# Shaping a minibinder for mimivirus L84

A phenylalanine near the N-terminus marks one end of the binding site on L84, an uncharacterized WD repeat-containing protein from Acanthamoeba polyphaga mimivirus. From there, a strand runs to an acidic loop.

Target sequence: MLTDRKFVVKTTLDLQDDISSVCCSPCNRYIIIASGNNCQHIYYLCATNLEILFKFKAHDDSIVHLVSTLDGKYIVSSGLDGLIKIWNFKTANLANVLPKRDVRRMKFDVMENMWLDIAESIDISFDEIWQS

Starting 69-residue minibinder: MLTFRYDPETGRFSVRRRDPDGSLFKYASGRIIPLADGRVRIRYYAINPRDRRTLELFEDDYDLADLLQ

All structures and binding effects here are computed, not measured. Each variant is built on the reference, the best design so far, and its swaps carry forward only if it becomes the new reference. Residues belong to the binder unless marked as the target's.

## L55->M and F58->I

On strand 5, L55 pairs backbones with target L13 and touches target L50, while F58 covers target F7, V8 and V9. How would these swaps change engagement?

Predicted engagement weakens greatly, and no reliable bound arrangement emerges. Side-chain shape may matter here, but neither swap can be blamed alone.

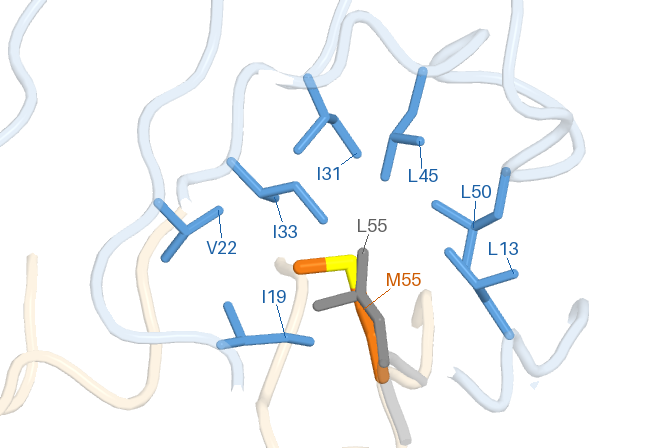
L55->M, with the old side chain gray, the new orange, and target residues including L13, I19 and L50 blue. Here and below, any dashes link polar atoms that lie close in one sampled model; some don't hold up in repeat predictions, and the text doesn't count them.

## E56->Q and F58->R

E56 rests against target T12, and F58 against target F7 to V9. Do these strand 5 swaps strengthen, weaken or preserve binding?

They roughly preserve it, by this estimate. The binder shifts, Q56 hydrogen-bonds to target T12, and R58 touches target F7, V9 and W130. Arginine's long stem may partly replace the ring.

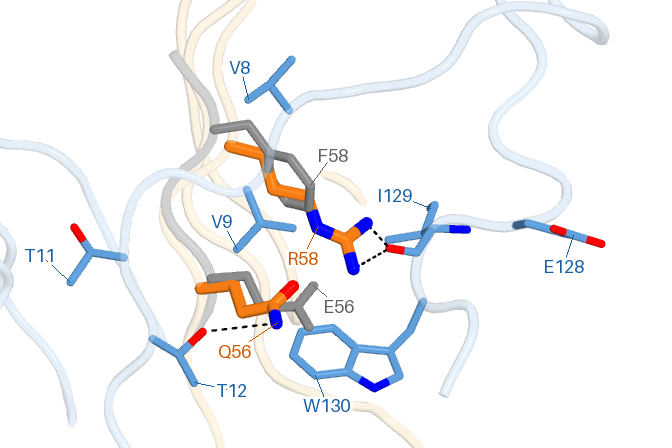
F58->R and E56->Q near target V9, T12 and W130.

## I47->N, R53->H and L55->W

I47 on strand 4 touches target I19, S21 and V22, loop residue R53 salt-bridges target D18, and L55 meets target L50. Would ordering this variant give a better binder?

No, a far worse one is predicted, with no dependable placement. Added polarity at 47 or bulk at 55 may disrupt hydrophobic packing.

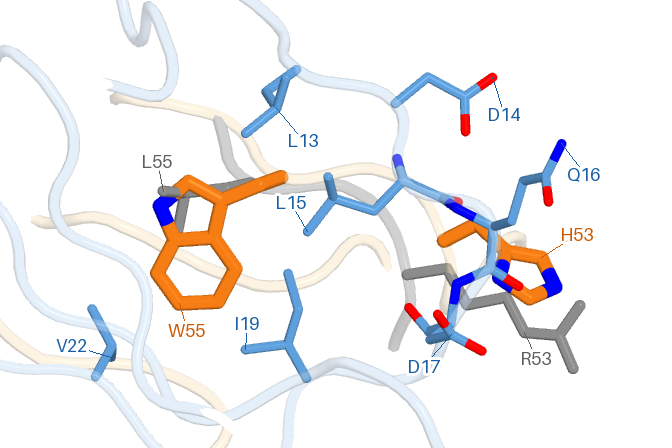
L55->W and R53->H near target L13, L15 and D17.

## R17->Y and D60->G

Neither R17 on strand 2 nor D60 on strand 5 steadily touches the target. What verdict describes the predicted consequence?

Improvement. This becomes the reference. Both positions remain out of contact, while R5 and R16 gain salt bridges to target E120. The effect may be indirect.

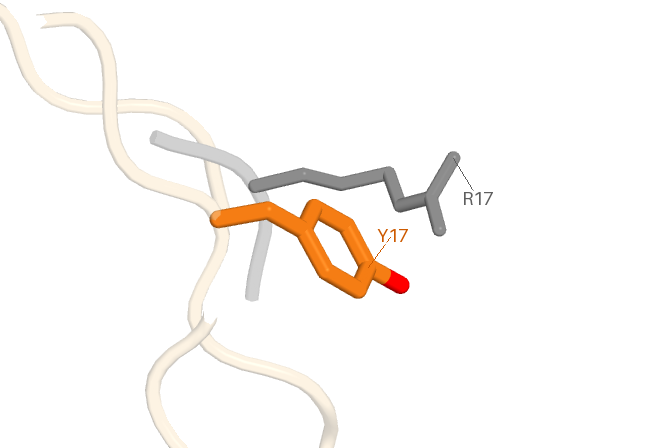
R17->Y, with no target residue close enough to draw.

## V15->A, I42->V and F58->R

V15 on strand 2 grazes target L2, while I42 on strand 4 and F58 both touch target F7. True or false: these swaps cost binding?

False; predicted binding rises slightly, and all three join the reference. A15 and V42 make no steady contact, R58 keeps target F7, and Y62 gains target R5. These contacts do not clearly explain the gain.

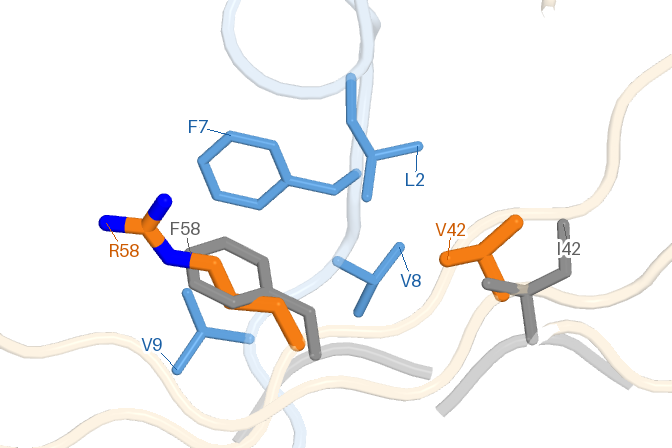
F58->R and I42->V near target L2, F7 and V9.

## F25->I

F25 on strand 3 lies against target S20. How would isoleucine change engagement?

Modelled engagement stays about level. I25 loses the contact, which suggests it is dispensable or offset by new contacts elsewhere.

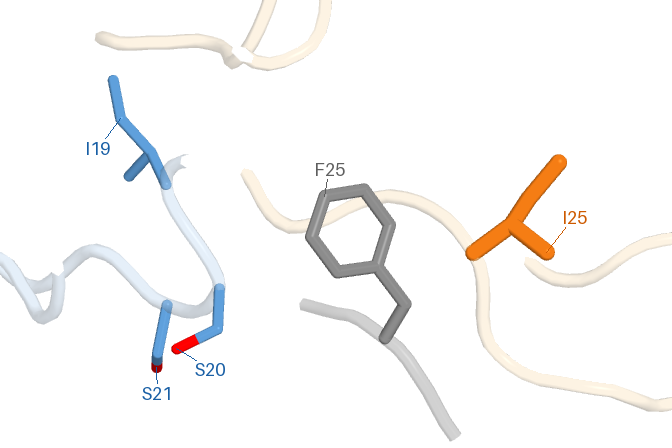
F25->I near target I19, S20 and S21.

## F4->Y, Y44->L and E59->W

F4 on strand 1 grazes target L2, which Y44 on strand 4 also contacts. E59 on strand 5 pairs with target V8 and touches target K10. Is binding strengthened, weakened or preserved?

Weakened, by this estimate. Y4 meets target L2 and L44 target F7. W59 keeps target K10 but loses its backbone pairing, a plausible cost, as is removing a negative charge beside that lysine.

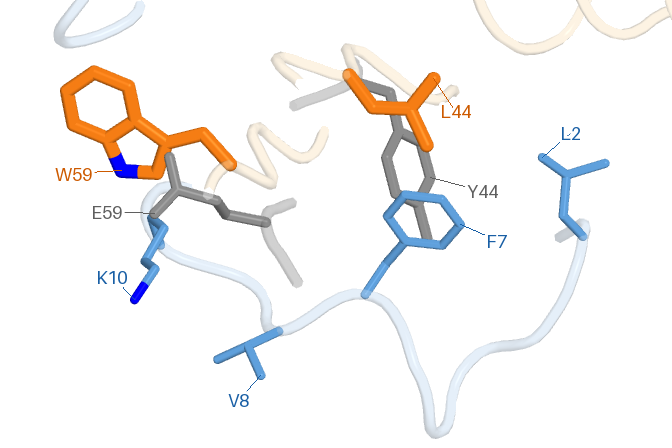
E59->W and Y44->L near target F7, V8 and K10.

## S29->V, T54->Y and L57->N

S29 on strand 3 touches target V22 and C23. On strand 5, T54 hydrogen-bonds to target D14, and L57 pairs and packs with target K10 and T11. Would this be a better binder?

No, it is predicted to be worse. The binder shifts and V29 adds target C24. Y54 loses the hydrogen bond, and N57 keeps its pairing but stops packing against target T11. Either loss could contribute.

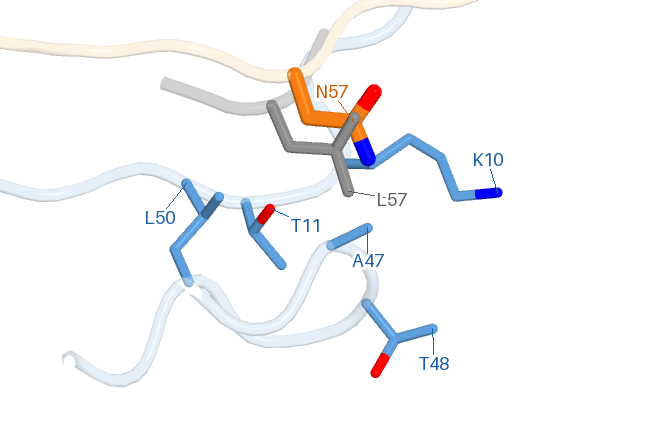
L57->N near target K10, T11 and L50.

## L2->T, R16->H and R53->I

L2 on strand 1 brushes target T3, and R16 on strand 2 has no steady partner. R53 pairs with target L15 and salt-bridges target D18. What is the predicted effect?

Negligible. T2 is out of contact, H16 hydrogen-bonds to target D117, and I53 keeps the backbone bond. The salt bridge seems replaceable.

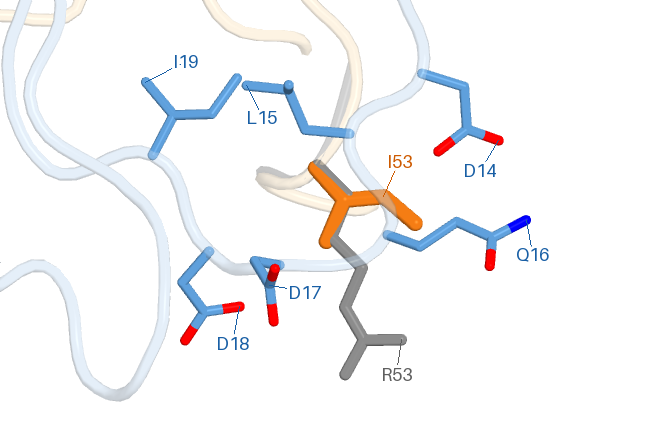
R53->I near target L15, D17 and D18.

## F4->Y, A28->I and I47->Q

F4 grazes target L2, A28 on strand 3 grazes target V22, and I47 sits against target I19, S21 and V22. True or false: these swaps cost binding?

False; predicted binding is roughly retained. The binder shifts, with Y4 and I28 making only glancing contacts. Q47 hydrogen-bonds to the backbone of target I19, perhaps compensating for lost packing.

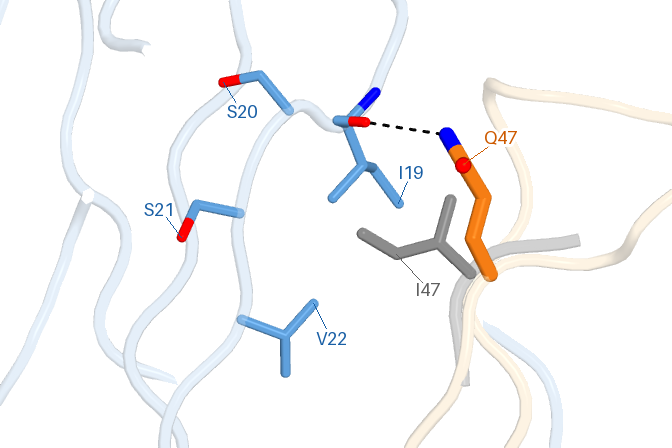
I47->Q near target I19, S21 and V22.

## K26->N, Y27->Q and R53->S

On strand 3, K26 hydrogen-bonds to target L66 and Y27 touches target T3. R53 lies along the target's acidic loop. How would engagement change?

Hardly at all, in the prediction. The binder repositions, N26 grazes target V22, and Q27 hydrogen-bonds to target C23. S53 still pairs with target L15, a backbone bond that apparently needs no long side chain.

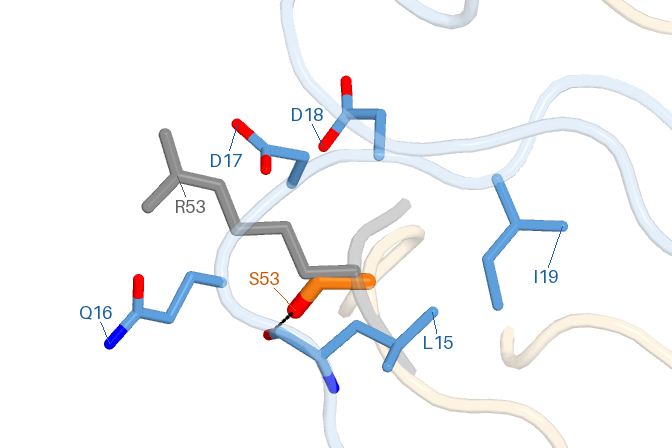
R53->S near target L15, Q16 and D18.

## R52->G and R53->K

Both loop arginines contact target D18, and their backbones pair with target I19 and L15, respectively. Do the swaps strengthen, weaken or preserve binding?

They weaken it, by this estimate. Both backbone bonds survive, but G52 no longer touches target D18, and T54 loses its bond to target D14. Glycine may loosen the loop, though its effect is not isolated.

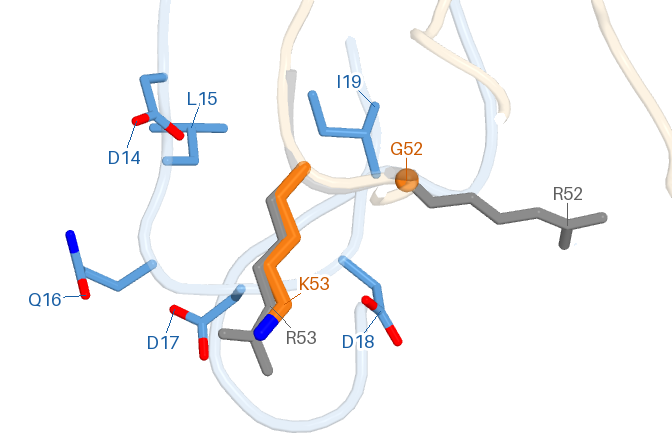
R53->K and R52->G near target D14, D18 and I19.

## F13->Y, Y27->R and R53->K

F13 on strand 2 touches target L2, Y27 target T3, and R53 target L15 to D18. Would ordering this give a better binder?

No, a roughly equivalent one is expected. Y13 loses contact, R27 only brushes target V22, and K53 keeps the backbone bond without the salt bridge. The shifted binder gains contacts with target M1, which may compensate.

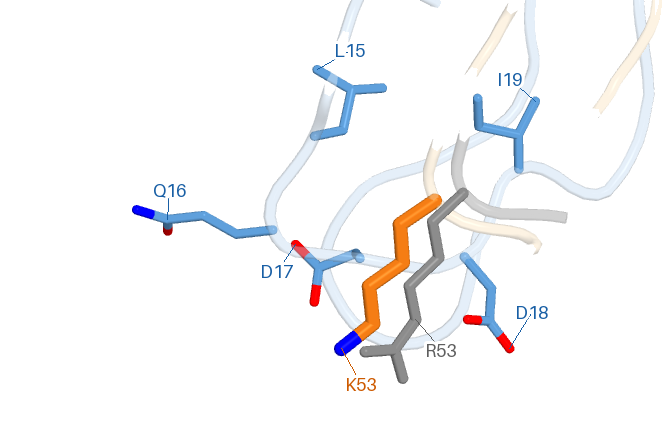
R53->K near target L15, Q16 and D17.

## R31->N

R31 on strand 3 leans on target N28. Which word describes the predicted consequence?

Decline, probably. N31 keeps that contact and adds a hydrogen bond, but Y62 loses target R5 and K6. The distant losses may outweigh the local gain.

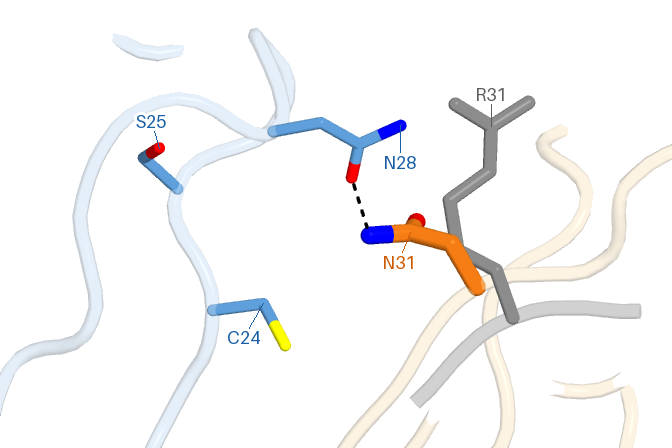
R31->N near target C24, S25 and N28.

## Y44->F and R53->K

Y44 contacts target L2, and R53 salt-bridges target D18. True or false: these swaps cost binding?

Probably true, according to the prediction. F44 moves to target F7, K53 keeps arginine's contacts, and F13 loses target L2. A looser hold on the target's N-terminus may be responsible.

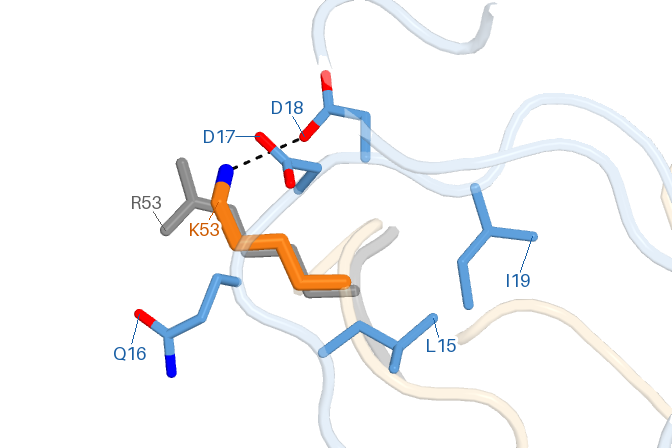
R53->K near target L15, D17 and D18.

## S29->V and Y62->T

S29 touches target V22 and C23. Y62 on strand 5 contacts target R5 and hydrogen-bonds to the backbone of target K6. How would engagement change?

Predicted engagement strengthens, making this the reference. V29 keeps serine's partners, T62 hydrogen-bonds to target K6, and V42 reaches target F7. Both new residues are beta-branched and may steady their strands, though the credit cannot be divided.

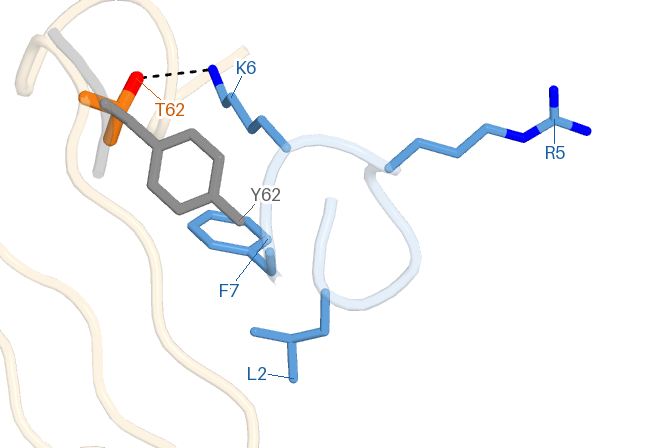
Y62->T near target R5, K6 and F7.

## R41->H

R41 on strand 4 has no steady target partner. Does histidine strengthen, weaken or preserve binding?

It strengthens it slightly, by this estimate, and joins the reference. H41 also stays out of contact, while R12 gains a hydrogen bond to target S25. No direct contact explains the gain.

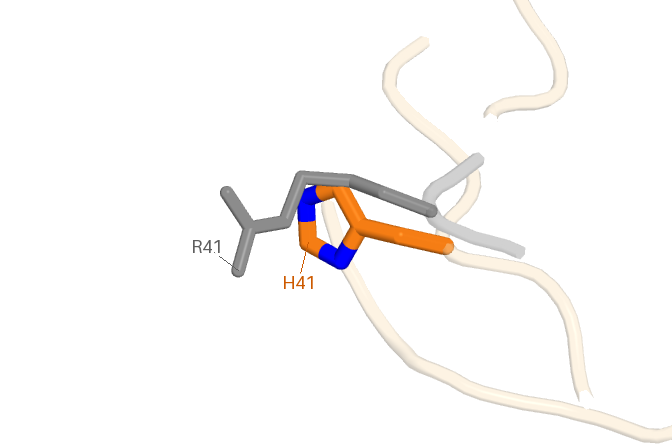
R41->H, with no target residue near enough to show.

## F25->L, I47->N and R53->N

F25 touches target S20, I47 target I19, S21 and V22, and R53 the target's acidic loop. Would this be a better binder?

No, a worse one is predicted. The binder shifts, and L25 and N47 lose contact. N53 trades the salt bridge for a hydrogen bond to the backbone of target D18. Since other swaps at 25 and 53 are tolerated, N47 is the likeliest cause, perhaps being too short to bond as glutamine does.

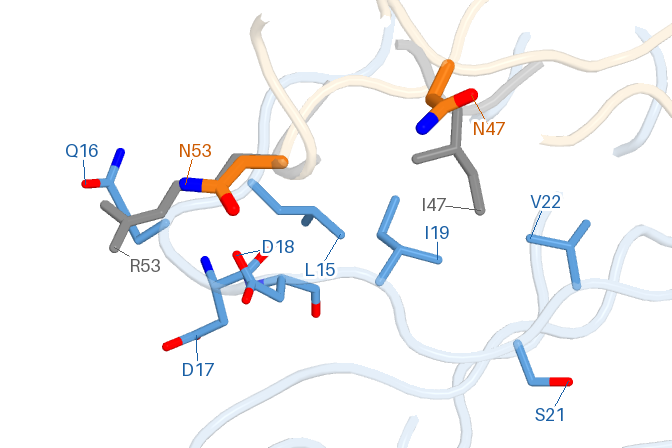
R53->N and I47->N near target D18, I19 and V22.

## The best design

The best design carries V15->A, R17->Y, S29->V, R41->H, I42->V, F58->R, D60->G and Y62->T. It is predicted to bind far better than the start, with a confidently modelled interface.

Final sequence: MLTFRYDPETGRFSARYRDPDGSLFKYAVGRIIPLADGRVHVRYYAINPRDRRTLELREGDTDLADLLQ

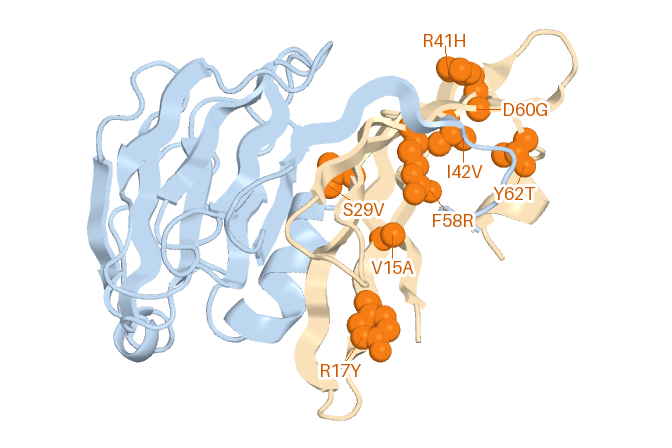
The final complex, with the target pale blue, the binder pale orange and side chains that differ from the start as orange spheres.

## What this target wants

The predictions favor a binder that extends the target's sheet. Positions 55, 57 and 59 pair backbones with target L13, T11, K10 and V8, and positions 52 and 53 continue the bonding into the acidic loop. Along this stretch they favor arginine at 52, hydrogen-bonding threonine at 54, leucines at 55 and 57, and glutamate at 59 beside target K10. Every variant replacing one of these fares worse, although always alongside other swaps.

Beside that strand, the favored design sets aromatic Y45 against target I31, A47 and L50, and nonpolar I47 and V29 against target V22. Target F7 is met by V42, Y44 and the small, polar T62. Position 53 tolerates varied side chains, 58 accepts arginine, and 47 can take glutamine.

The predictions argue against methionine or tryptophan at 55, asparagine at 47 or 57, glycine at 52 and, less firmly, replacing R31 or Y44. They also favor exploring beyond the interface, since some gains come from positions with no steady target contact.